# Nanobody variants against a Lactobacillaceae PadR regulator

The target is the transcription regulator PadR N-terminal domain-containing protein from Lactobacillaceae.

Target sequence: MNTQLKKGLLDICVLAELREKESYGYAIINDLAPLIEISESTLYPILKRLLTKKAITSKSKIHNNRVRKYYQITDIGRQEIDEFVGEWGQVEKIISFIKGDEIDG

Starting nanobody, numbered sequentially along the chain: QVQLVESGGGVVQPGRSLRLSCAASGFLLRDYWLGWYRQAPGKQRELVASINPDGTDTNYADSVKGRFTISRDNSKNTMYLQMNSLKPEDTAVYYCARLEADPFDFSWSTAYWGQGTQVTVSS

None of these nanobodies has been made or assayed, so every structure and binding effect is a prediction.

## Round 1: F106→S

The mutation F106→S, in the nanobody's CDR3, is predicted to be neutral. The starting design cannot be placed reliably on the target, so there are no old contacts to compare with. In the variant, S106 rests against target K69, forms a main-chain hydrogen bond with it, and also hydrogen-bonds to target Y71.

A bond between two backbones needs no particular side chain, which may help serine fit here. A plausible set of contacts does not by itself make a better design, though, and the baseline keeps F106.

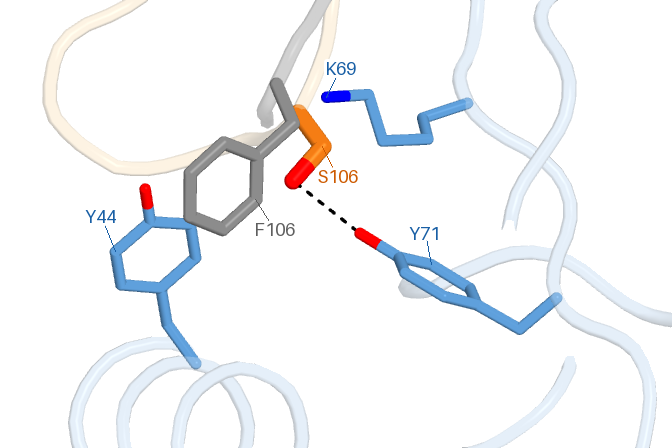
F106→S, with the old side chain in gray, the new one in orange, and target Y44, K69 and Y71 in blue. In every panel, a dashed line is a polar contact in that particular model; a bond that most other predictions lack is treated as absent in the text.

## Round 2: N59→F

N59→F, in CDR2, gives a poorer predicted binder. A small amide that can donate and accept hydrogen bonds becomes a large nonpolar ring. Either the bulk or the lost polarity could matter, but neither design has a dependable binding geometry, so contacts cannot settle the question. The baseline remains the starting sequence.

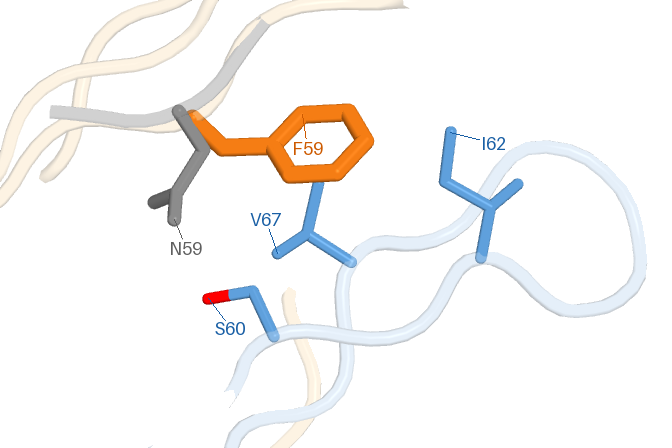
N59→F near target S60, I62 and V67, with the old binder superimposed on the new pose.

## Round 3: N59→Y/S109→I

Combining N59→Y in CDR2 with S109→I in CDR3 is predicted to be deleterious. Both replace small polar side chains with larger, more hydrophobic ones, and again the complex is too uncertain to read.

Together with round 2, this suggests that binder position 59 takes aromatic rings badly, even one with a hydroxyl. The isoleucine could also be responsible. Neither mutation is kept.

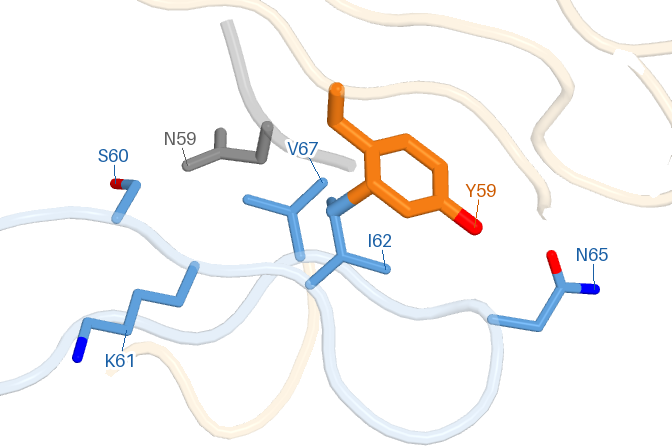
N59→Y with target S60, K61, I62, N65 and V67.

## Round 4: D105→G

With D105→G in CDR3, the nanobody is a better predicted binder. It now has an interpretable position on the target, although G105 itself only grazes target K69.

So slight a contact is unlikely to explain the gain. The short aspartate side chain may have been awkward at this point in the loop, or glycine's wider range of backbone angles may let its neighbors settle. Those neighbors do plenty: binder F104 and F106 both lie against the target's helices. G105 goes into the baseline.

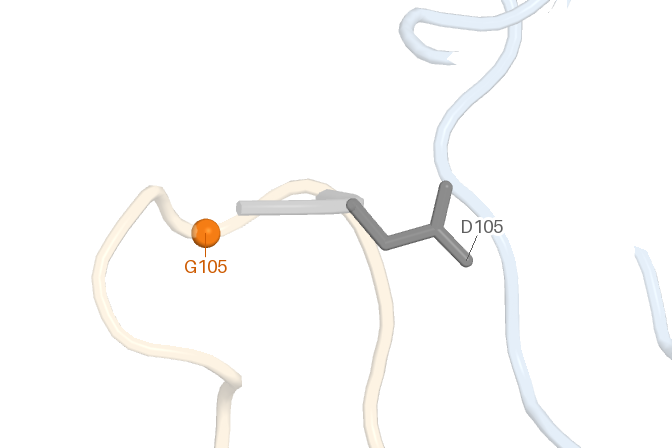
D105→G, with the old binder superimposed on the new pose and no target residue near enough to draw.

## Round 5: F104→N/S107→E

The CDR3 pair F104→N/S107→E is predicted to be beneficial. Binder F104 lies against target E40, S41 and Y44, whereas N104 trades that packing for a hydrogen bond to E40. Binder S107 contacts only target R68, while E107 packs against Y26 and R68 and forms salt bridges with R66 and R68.

Both changes make chemical sense. An amide gives the target's carboxylate a hydrogen-bond donor, and a glutamate complements the arginines on the target's strand. Because the mutations arrive together, this round cannot divide the credit. Both are carried forward.

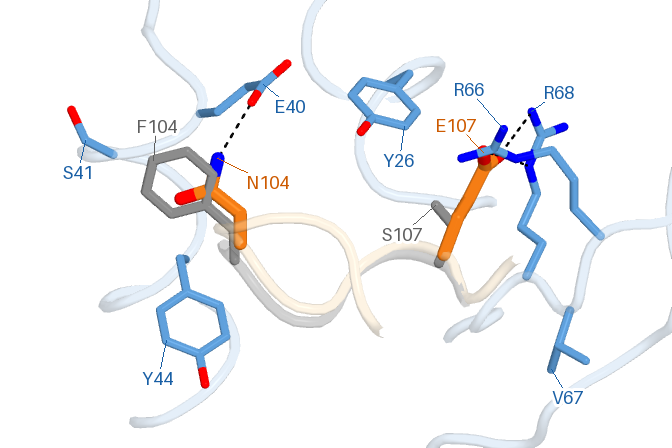
F104→N/S107→E among target Y26, E40, S41, Y44, R66, V67 and R68.

## Round 6: N59→W/F106→P

N59→W in CDR2 plus F106→P in CDR3 makes a far poorer predicted binder. In the baseline, binder N59 sits against target S60, K61 and I62. Binder F106 nestles among target G25, Y26, E40, L43 and Y44, while its backbone hydrogen-bonds to that of K69. The variant no longer has a reliable placement.

Either mutation could do the damage. Proline removes the aromatic ring, restricts the backbone and has no amide hydrogen to offer a neighboring strand. Tryptophan puts a still larger ring at a position where aromatic variants have already fared poorly. The baseline stays as it is.

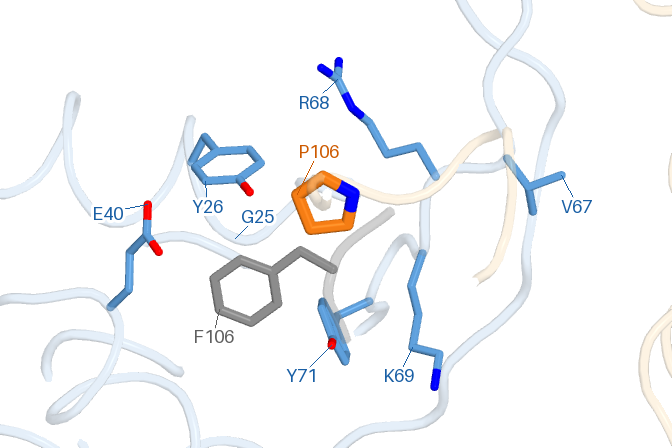
F106→P, with the variant superimposed on the earlier pose, beside target G25, Y26, E40, V67, R68, K69 and Y71.

## Round 7: T110→P

T110→P, further along CDR3, is predicted to be beneficial. Binder T110 has no consistent contact with the target, and P110 only brushes N65 in a target loop, so the contacts explain little.

One reasonable inference is that proline holds CDR3 closer to its bound shape, reducing the cost of ordering the loop. Unlike binder position 106, this site has no backbone hydrogen bond with the target to put at risk. P110 joins the baseline.

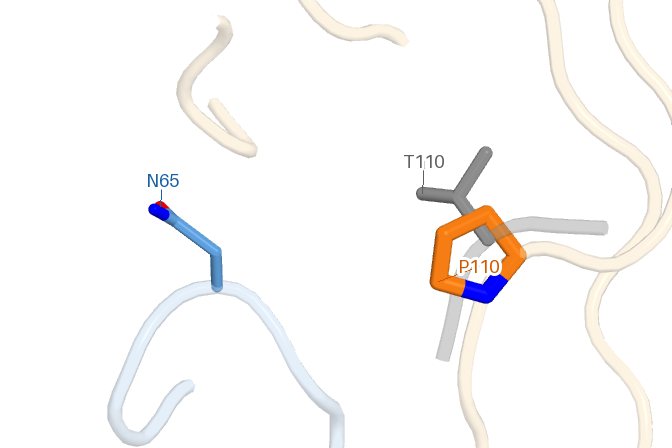
T110→P next to target N65.

## Round 8: G105→Y/F106→D

The adjacent CDR3 mutations G105→Y/F106→D are predicted to be deleterious. Binder position 105 merely swaps a glancing contact with target K69 for one with Y44. At 106, the phenylalanine's packing against target G25, Y26, E40, L43 and L47 disappears. D106 keeps the backbone bond to K69, leans on Y44, and hydrogen-bonds to Y44, Y71 and the backbone of G25.

Elsewhere, binder D57 and N59 gain hydrogen bonds to target S60, while binder N104 loses its hold on E40. The new polar contacts probably do not repay the cost of placing a charge in a partly hydrophobic pocket, although Y105 may share the blame. Both mutations are dropped.

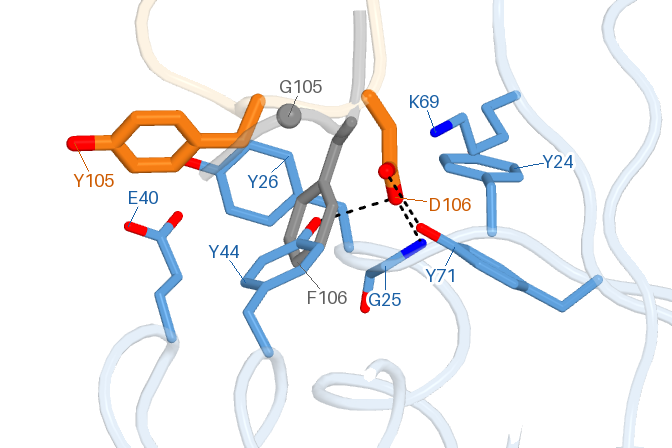
G105→Y/F106→D with target Y24, G25, Y26, E40, Y44, K69 and Y71.

## Round 9: L99→E/N104→L

L99→E/N104→L, both in CDR3, yields a poorer predicted binder. Binder L99 lightly touches target V67, and E99 finds no lasting partner. L104 packs against target E40 and Y44, but its side chain cannot supply the asparagine's hydrogen bond to E40.

The effects also spread. Framework Y37 loses its hydrogen bond to the backbone of target N65, and binder F106 loses contact with E40 and L43. That pattern suggests a shift in how the nanobody sits, which either mutation could cause. The baseline retains L99 and N104.

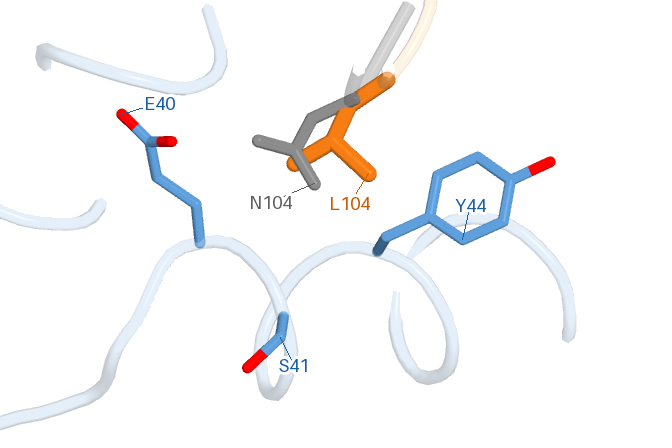
N104→L beside target E40, S41 and Y44.

## Round 10: E107→W/P110→K

Introducing E107→W/P110→K into CDR3 is predicted to be strongly deleterious. W107 makes extensive contact, hydrogen-bonding to target Y26 and lying against Y26, R66 and R68, but the glutamate's salt bridges to those arginines are gone. K110 loses the proline's light touch on target N65.

Meanwhile, binder D102 ends up near the like-charged target E40, and binder F106 trades Y26 for Y44. Lost charge pairing and a less constrained loop are both plausible causes, and the variant is set aside.

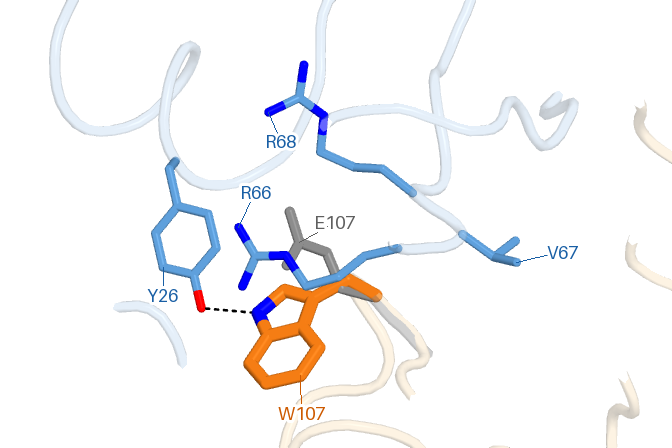
E107→W with target Y26, R66, V67 and R68.

## Round 11: E107→D

On its own, E107→D is predicted to be neutral. Aspartate keeps the charge but is one methylene shorter. It still packs against target R68 and forms a salt bridge with it, but no longer bridges to R66. Binder S109 also loses contact with R66, while binder N104 gains a hydrogen bond to target Y26 and binder F106 picks up Y44.

An acid paired with R68 therefore seems sufficient, perhaps helped by these small adjustments. With no advantage to the swap, E107 stays.

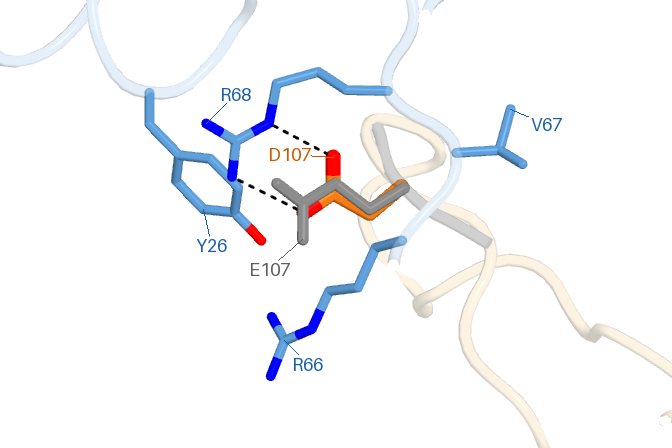
E107→D with target Y26, R66, V67 and R68.

## Round 12: S109→R

S109→R in CDR3 is neither a better nor a poorer predicted binder than the baseline. Like the serine, R109 rests against target R66, but it now brings a positive charge close to another. At the same time, binder D102 gains a salt bridge with R66.

The repulsion and the new attraction may roughly cancel, which is a good reason to look beyond the mutated residue when judging a charge change. The mutation is not adopted.

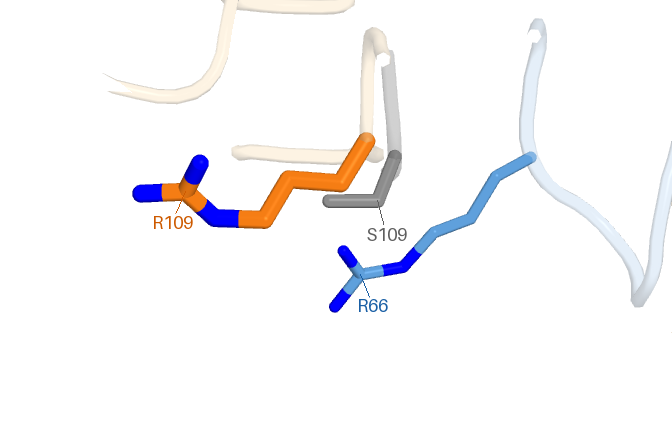
S109→R next to target R66.

## Round 13: G105→E/S109→G

G105→E/S109→G, both in CDR3, produces a better predicted binder. Where binder G105 only skims target K69, E105 packs against target Y44 and hydrogen-bonds to it. G109 gives up most of the serine's contact with target R66. Binder D102 gains a salt bridge with R66 and binder N104 a hydrogen bond to Y26, although binder W108 stops packing against V67.

Since removing aspartate from position 105 is favorable in round 4, the acid here is instructive. Negative charge alone is probably not the problem, and glutamate's extra reach may be what lets it engage Y44. Glycine at 109 could also help the loop rearrange around R66. Neither mutation is tested alone, and both enter the baseline.

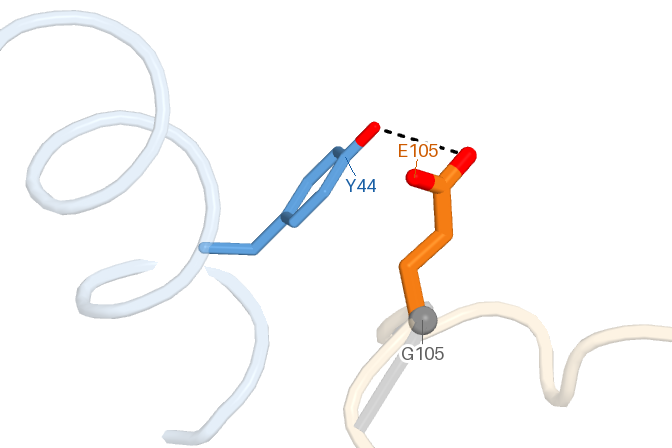
G105→E next to target Y44.

## Round 14: T56→S/N104→Y

Pairing T56→S in CDR2 with N104→Y in CDR3 is predicted to be neutral. Binder position 56 has no persistent target contact with either side chain. Y104 replaces the asparagine's hydrogen bonds to target Y26 and E40 with packing across E40, S41 and Y44, much like the original phenylalanine.

Binder F106 gains contact with target L47, but the salt bridge from binder D102 to R66 and the hydrogen bond from binder E105 to Y44 are lost. Added packing appears to offset the missing polar contacts. The baseline is unchanged.

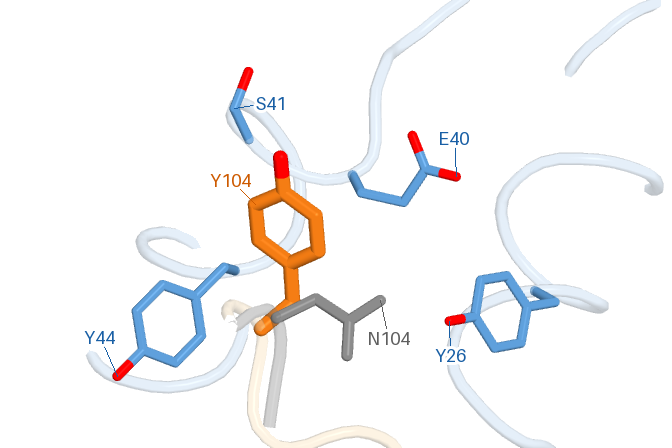
N104→Y among target Y26, E40, S41 and Y44.

## Round 15: N104→R/G109→L

N104→R/G109→L in CDR3 is predicted to be deleterious. R104 forms a salt bridge with target E40 and still packs against it, but gives up the hydrogen bond to Y26. L109 presses more fully against target R66 than glycine does, and binder D102 exchanges its R66 salt bridge for a hydrogen bond to Y26.

Leucine may displace D102, or the long arginine may cost more to desolvate and order than its ion pair returns. An appealing charge match is not enough to carry this pair, and neither mutation is kept.

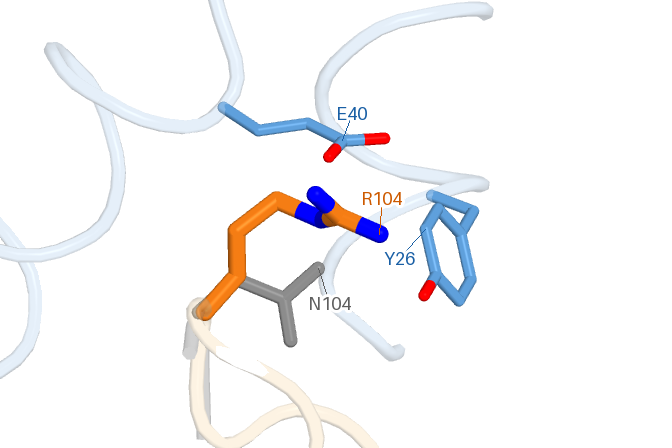
N104→R with target Y26 and E40.

## Round 16: E107→Q

The single mutation E107→Q leaves a poorer predicted binder. Glutamine is nearly the same size as glutamate and preserves the packing against target Y26 and R68, but it cannot form the salt bridges with R66 and R68.

This makes a clean comparison with round 11. Shortening the side chain while keeping its charge is tolerated, whereas keeping its shape and removing the charge is not. Charge is therefore the likely key property at binder position 107, and E107 is retained.

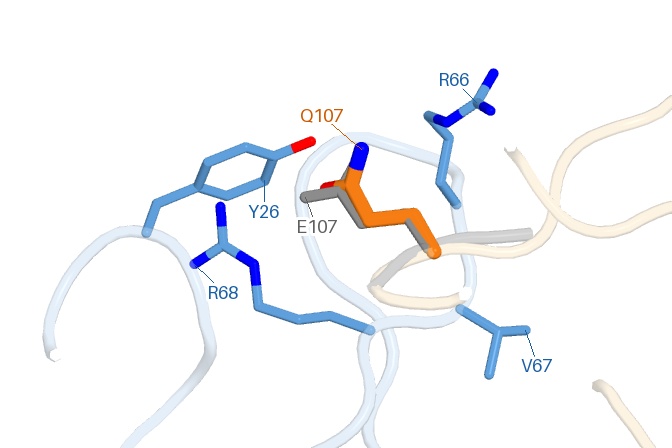
E107→Q with target Y26, R66, V67 and R68.

## The best design and what the target favors

The best design is the baseline from round 13: QVQLVESGGGVVQPGRSLRLSCAASGFLLRDYWLGWYRQAPGKQRELVASINPDGTDTNYADSVKGRFTISRDNSKNTMYLQMNSLKPEDTAVYYCARLEADPNEFEWGPAYWGQGTQVTVSS

It differs from the start by F104→N/D105→E/S107→E/S109→G/T110→P and is a far better predicted binder, although confidence in its modelled interface is only moderate.

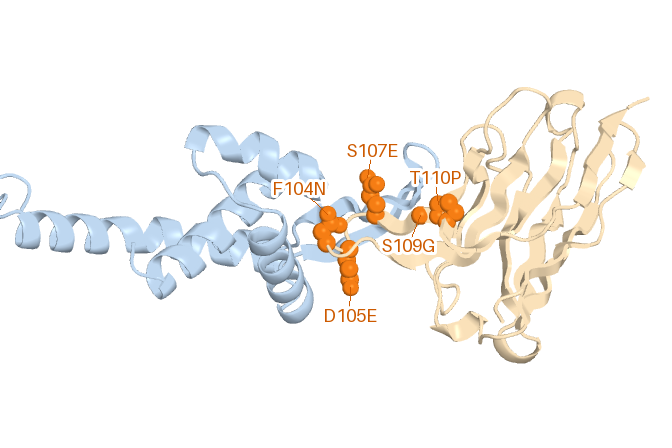
The whole final complex, with the target in pale blue, the binder in pale orange, and side chains that differ from the start as orange spheres.

The predictions favor a CDR3 that pairs with the target's strand while reaching into its helices. Binder F106 and W108 form backbone hydrogen bonds with target K69 and V67, respectively, and the F106 ring sits among target G25, Y26, E40 and L43. Around this core, binder W33 contacts target S60 and V67, binder D57 and N59 meet S60, and framework Y37, R45 and L47 hold target N65.

The clearest side-chain preference is for an acid at binder position 107, either glutamate or aspartate, facing target R68. Phenylalanine looks the safest choice at 106, with the caveat that serine is neutral in the poorly defined starting design. Position 104 accommodates asparagine bonded to target E40 and Y26, or tyrosine lying along the helix. The predictions also favor proline at 110, and glutamate at 105 combined with glycine at 109, an arrangement in which binder D102 pairs with target R66.

Above all, they argue against removing the charge at 107 or putting an aromatic ring at binder position 59. Proline or aspartate at 106 and leucine or arginine at 104 also look unwise, though each appears only alongside another mutation. New hydrogen bonds or salt bridges do not guarantee better predicted binding, so weigh each against the contacts it displaces.